A minibinder against ribosome hibernation promoting factor

The target, ribosome hibernation promoting factor from Xanthomonadales: MQIQISGQHIQVTPALRERVEQQIGRFERLFDNITGLDVVLSVDKAEHKAGGTLHCSGTRLHAEGHARLQDGTISDRMYAAIDEMVTKLADQLKKHKEKLKDHHNAEGREARAAVE

The starting binder, 87 residues long: SALEDRIDAVYDEYIVQLNVSLNKLGAEEEARRRGTPPDLEPRPGYSARQRELLGKSLDELDAAMRALVREYRRLERELDEAERRAA

In silico complex, binder last:
């Protein structure tokens, strides 16, 4: 899997890169057909955002995590935004995986019906 | 304008402090997992200012960043008012 991480008004530090890679590595085990991930980390007017586009098997999944000034320390907010982004992507992957299983089951039922 | 220059300077300082803070937080989290002291060596390319900030605690950096955000917002309101009067 290829991972690209960029920053808008923020340096992508080794710590931030490591957080993204650790979080993504956890759901790579859930879905084998992930080809790439593009992450943009940004800060605008003290709002922290992590946007991720996940590429898997001809499909693109996109999610954003956000953190506001009132949520804990300012430093914790970028990490919280990353975690939220990953959680949303993981949820979308699970739903995508379940649709693939339902499609296979539907194809099996159609084949049996055609014999009958 | 001088007001725009001040806004830029406050924002730039906030971003510098934020990036140092994120490095410190990541190093402290990793050290906690290992049971070792955190690795707080300056990153390659750190400026003299970034090295100075690395010596501050996360709490000190957070307080400074909150003050910078308040000043940034104050200056933005002042700029918006000045632009409305000029229009």
């Amino acid at each position: 899997m290829q991972i690209q991480i960029s920053g808008q008004h923020i340096q992508v530090t080794p710590a931030l890169r490591e957080r993204v890679e650790q979080q993504i590595g956890r759901f790579e085990r859930l879905f084998d057909n992930i080809t790439g991930l593009d992450v943009v980390l940004s800060v605008d007017k003290a709002e922290h955002k992590a946007g991720g586009t996940l590429h898997c098997s001809g499909t693109r999944l996109h999610a954003e995590g956000h953190a506001r000034l009132q949520d804990g320390t300012i430093s914790d907010r970028m990490y919280a935004a990353i975690d939220e982004m990953v959680t949303k992507l993981a949820d979308q992957l699970k739903k995508h995986k379940e649709k693939l299983k339902d499609h296979h089951n539907a194809e099996g039922r159609e084949a049996r019906a055609a014999v009958e | 304008s001088a007001l725009e220059d001040r806004i830029d300077a406050v924002y730039d300082e906030y971003i510098v402090q934020l990036n140092v803070s994120l490095n410190k937080l990541g190093a402290e989290e990793e050290a906690r997992r290992r049971g070792t002291p955190p690795d707080l060596e300056p990153r390659p390319g750190y400026s003299a200012r970034q090295r100075e900030l690395l010596g501050k605690s996360l709490d000190e950096l957070d307080a400074a960043m909150r003050a910078l955000v308040r000043e940034y917002r104050r200056l933005e309101r002042e700029l918006d008012e000045a632009e409305r009067r000029a229009a």

The site comprised the target's loop and helix from H9 to E18, its strands and turn from V43 to H48, and its loop and helix from G72 to Y79. The binder's first helix lay across all three, while its third helix met the latter two. All structures and binding outcomes described here were computed rather than measured.

In the first step, S21->Q/E29->V/E30->L was predicted to make the binder less potent than the starting design. Binder E29 had rested against target Y79, while binder E30 had faced a like charge in target E18. Removing that repulsion evidently did not compensate for the other changes, and the variant could not be placed reliably.

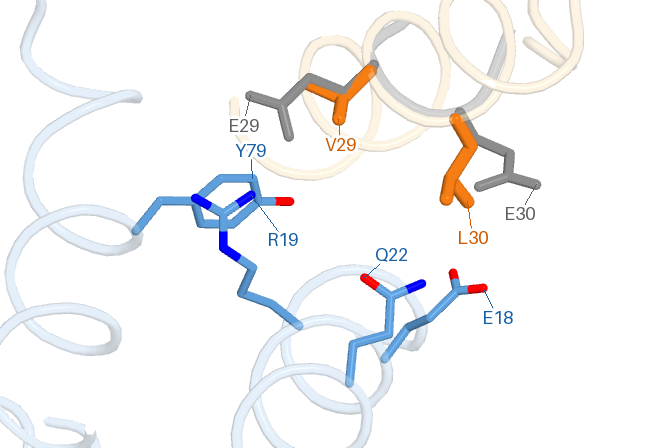
E29->V/E30->L overlaid on the earlier pose near target E18 and Y79, with old side chains gray, new ones orange and target residues blue. These views use one predicted model apiece and draw its polar contacts as dashes; a bond that most other predictions lack is treated as absent in the text.

With N23->H/V69->T, the modelled binder held the target more firmly and became the running best. Binder T69 kept valine's contact with target A46 and added target L69, while binder H23 made no lasting contact. Binder E30 also moved clear of target E18, so a small repositioning may have contributed.

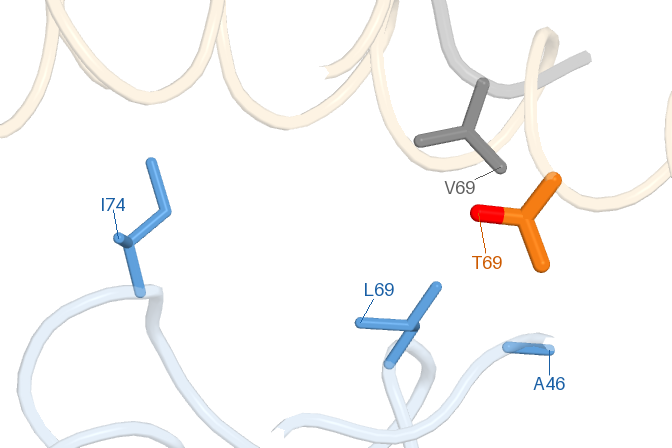
V69->T beside target A46, L69 and I74.

L22->I/R66->K/T69->V seemed to diminish predicted affinity and was dropped. Binder L22 had touched target L16, and binder R66 had hydrogen-bonded to the backbone of target Q70 and G72. Lysine may bridge such groups less well than arginine, but no dependable structure emerged to show this.

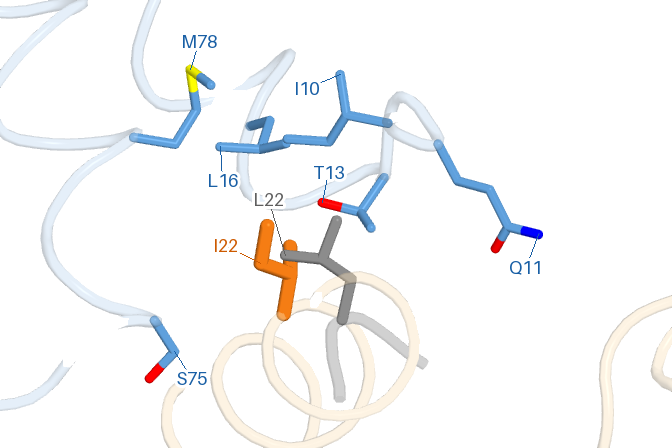
L22->I near target I10, L16 and S75.

The Y14->V/L25->S/E29->V variant was expected to bind far less tightly than the running best, and its placement was uncertain. Binder Y14 had hydrogen-bonded to target H48 and lain against target V43, while binder L25 had met target S75. The shorter replacements probably could not span those distances.

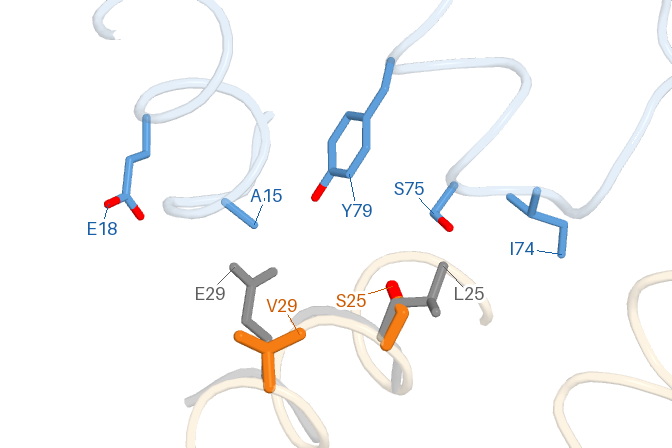
L25->S/E29->V overlaid on the earlier pose near target S75 and Y79.

Swapping in N19->H/S21->P/L25->I left a much weaker predicted binder with no settled orientation. Binder N19 had hydrogen-bonded to the backbone of target H9 and Q11. Losing its amide could have undone those bonds, and proline may have distorted the binder's first helix.

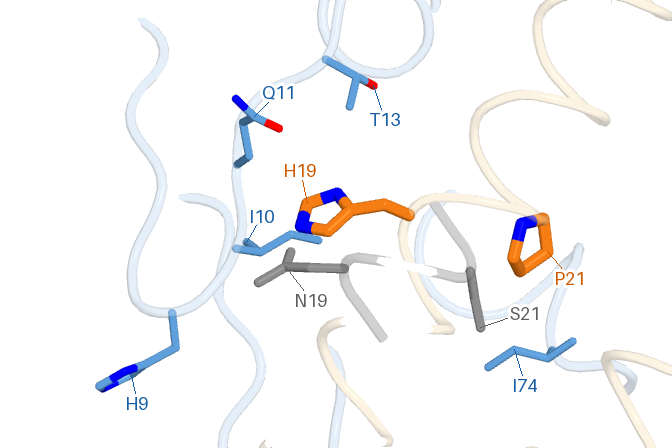
N19->H/S21->P near target H9, Q11 and I74.

For L18->F/L25->T/M65->F, the prediction was greatly weakened binding, without a trustworthy complex. Binder L18 had fitted against target I10 and H48, and binder M65 against target I74. Two rigid rings together may have crowded this region.

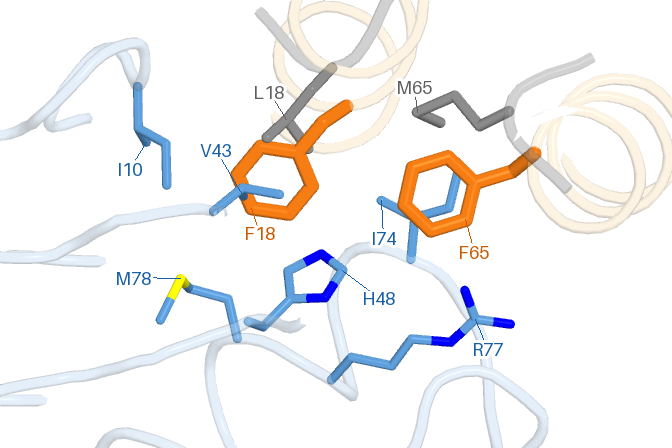
L18->F/M65->F among target I10, H48 and I74.

I15->T/E29->R/R66->T left computed potency about equal and was not kept. Binder R29 gained a salt bridge to target D76 but approached the like charge of target R19. Binder T66 lost arginine's backbone bonds, and binder T15 touched target H9 but no longer V43. Gains and losses plausibly cancelled.

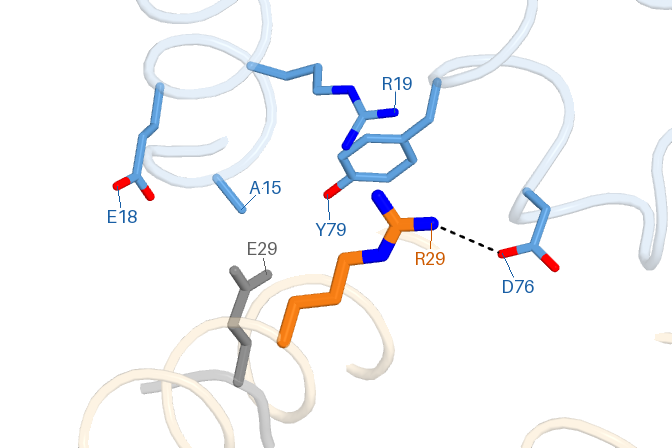
E29->R near target R19, D76 and Y79.

With L25->H/E30->R, the modelled binder held the target about as firmly, and the running best stood. Binder H25 added a hydrogen bond to target D76 and contact with target Y79, while binder R30 paired with target E18. These attractive contacts did not explain the lack of gain.

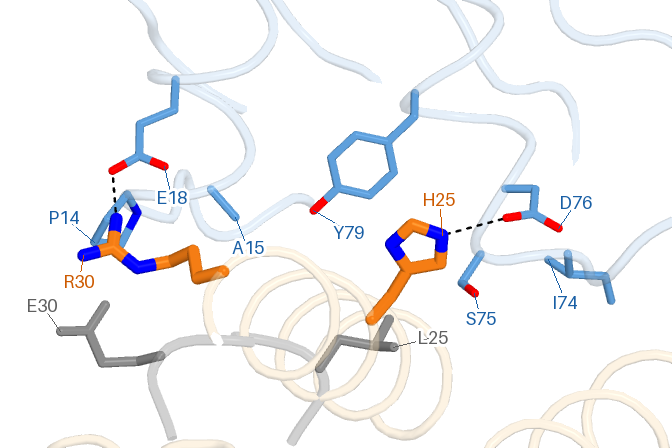
L25->H/E30->R near target E18, D76 and Y79.

Y11->A/L18->F/N19->P appeared to diminish predicted affinity sharply, leaving no credible placement. Binder Y11 had hydrogen-bonded to the backbone of target V43, and binder N19 to that of target H9 and Q11. Neither replacement could do so, and proline probably strained the helix as well.

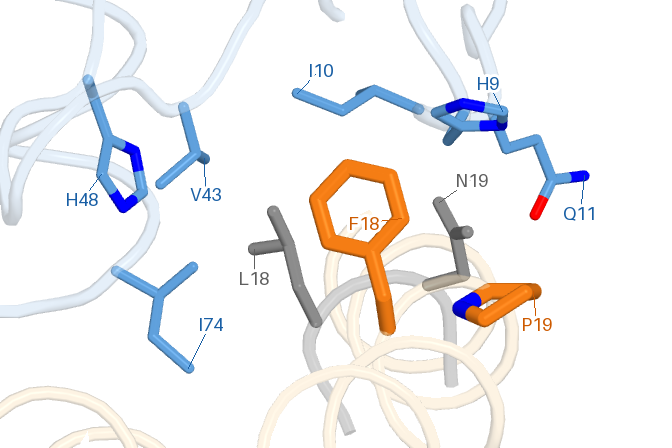
L18->F/N19->P overlaid on the earlier pose near target H9, I10 and Q11.

The Y11->F/L22->Q/R33->S variant was expected to bind far less tightly and could not be positioned with confidence. It lacked the hydroxyl that had bonded to target V43, the leucine against target L16 and the arginine paired with target E18. Any of these losses could have mattered.

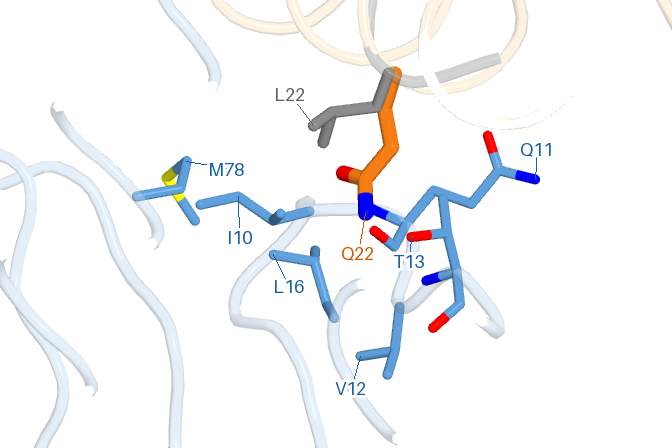
L22->Q overlaid on the earlier pose near target I10, T13 and L16.

Swapping in I15->N/L25->H/D62->E gave a much stronger predicted binder, the new running best. Binder D62 had formed a salt bridge with target R77; the longer E62 instead lay against target T73 and I74 and hydrogen-bonded to the I74 backbone. Acidic groups often suit such sites at the start of a helix. Binder H25 again bonded to target D76, while binder N15 only grazed target H9 and V43. No single swap could be credited.

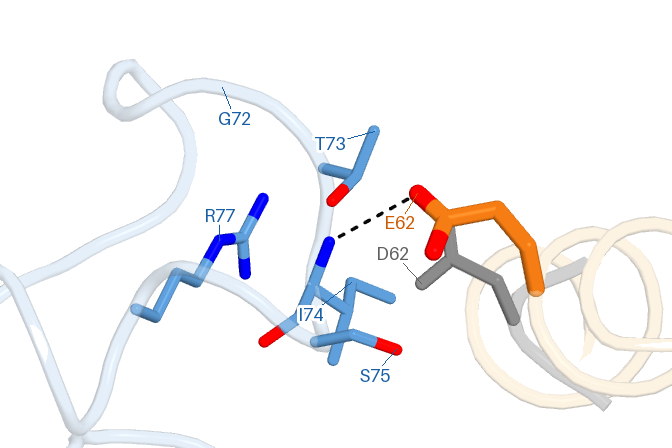
D62->E beside target T73, I74 and R77.

For Y11->D/E30->R/A64->G, the prediction was improved binding, and all three swaps were kept. Binder D11 retained contact with target K45 and added a bond to its backbone, despite the nearby negative charge of target D44. Binder R30 reached target P14 and A15 and paired with target E18, where glutamate had made no stable contact. Binder position 64 stayed off the interface.

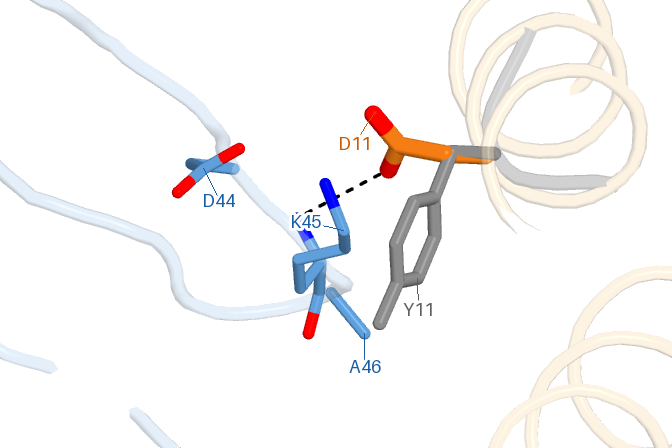
Y11->D beside target D44, K45 and A46.

L22->N/E62->M/R66->H was predicted to render the binder far less potent, with its orientation unresolved. Methionine could not reproduce the bond from binder E62 to target I74, and histidine was perhaps too short to reach the backbone of target G72 as binder R66 had.

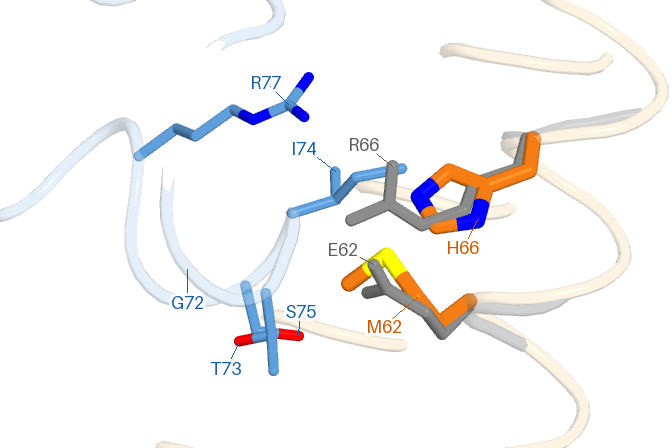
E62->M/R66->H overlaid on the earlier pose near target G72, T73 and I74.

With D11->F/R30->E/G64->A, the modelled binder held the target much less firmly. Binder F11 still touched target K45 but lost the backbone bond, and binder E30 put a like charge by target E18 in place of a salt bridge. The variant differed from the previous running best only by phenylalanine for tyrosine, suggesting that binder position 11 benefited from a polar group.

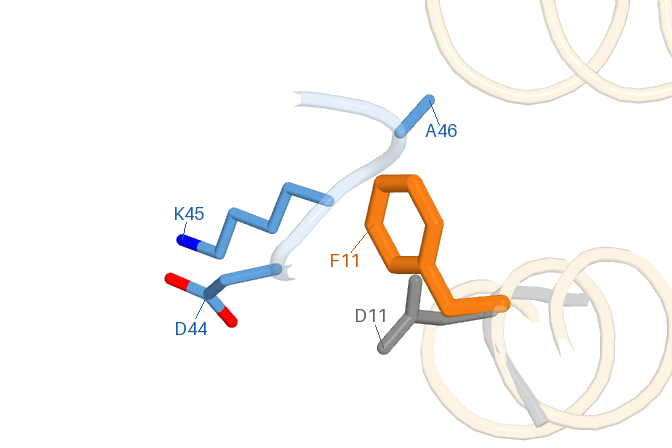
D11->F beside target D44, K45 and A46.

E41->R/Y46->W/Y72->L seemed to enhance predicted affinity and was carried forward. In the binder's loop, W46 hydrogen-bonded to target Q11, which tyrosine had only brushed, while R41 found no steady partner. Binder L72 preserved contact with target K45, which gained a salt bridge to binder D11 and a backbone bond to binder R73. Binder R43 also bonded to the backbone of target V12, so the benefit may have been partly indirect.

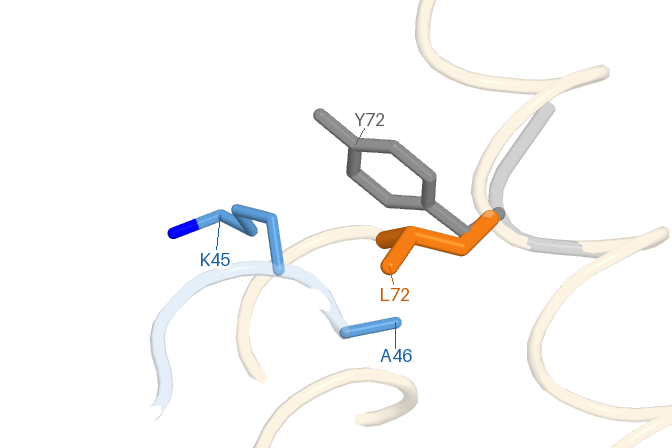
Y72->L beside target K45 and A46.

The L18->F/H25->Y/R43->A variant was expected to bind less tightly than the running best. Both rings were accommodated, binder F18 against target I10, H48 and I74, and binder Y25 against target S75, D76 and Y79. However, binder A43 lost arginine's backbone bonds to target Q11 and V12, and binder S21 lost its bond to target S75, which may account for the decline.

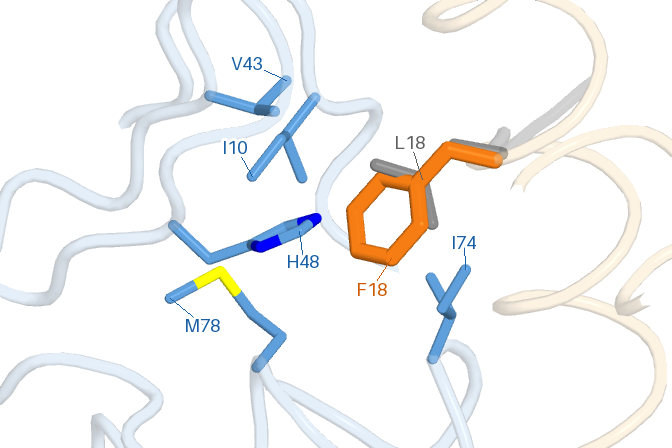
L18->F among target I10, V43, H48 and I74.

The best design overall, predicted to bind far better than the start, was the one completed by E41->R/Y46->W/Y72->L: SALEDRIDAVDDEYNVQLNVSLHKHGAEERARRRGTPPDLRPRPGWSARQRELLGKSLDELEAGMRALTRELRRLERELDEAERRAA

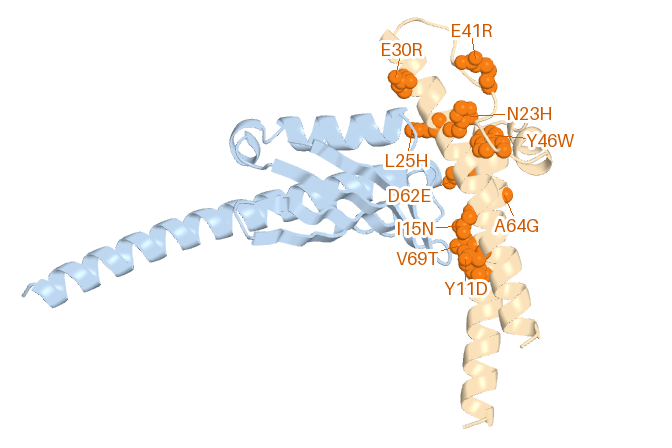
The final complex, with the target pale blue, the binder pale orange and side chains changed from the start as orange spheres.

The predictions favored polar side chains that reached the target's backbone in all three parts of the site: binder N19 and R43 at target H9 to V12, binder D11 and R73 at target K45, and binder E62 and R66 at target I74 and G72. Between them, they favored aliphatic packing by binder L18 and L22 on target I10 and by binder M65 on target I74. Rings with polar groups suited binder positions 14, 25 and 46, facing target H48, Y79 and Q11 respectively, and arginines at binder positions 30 and 33 complemented target E18.

The changes to avoid, each seen only alongside other swaps, were proline in the binder's first helix, phenylalanine at its positions 11 or 18, polar replacements for its L22 and, in most cases, removal of side chains bonded to the target's backbone.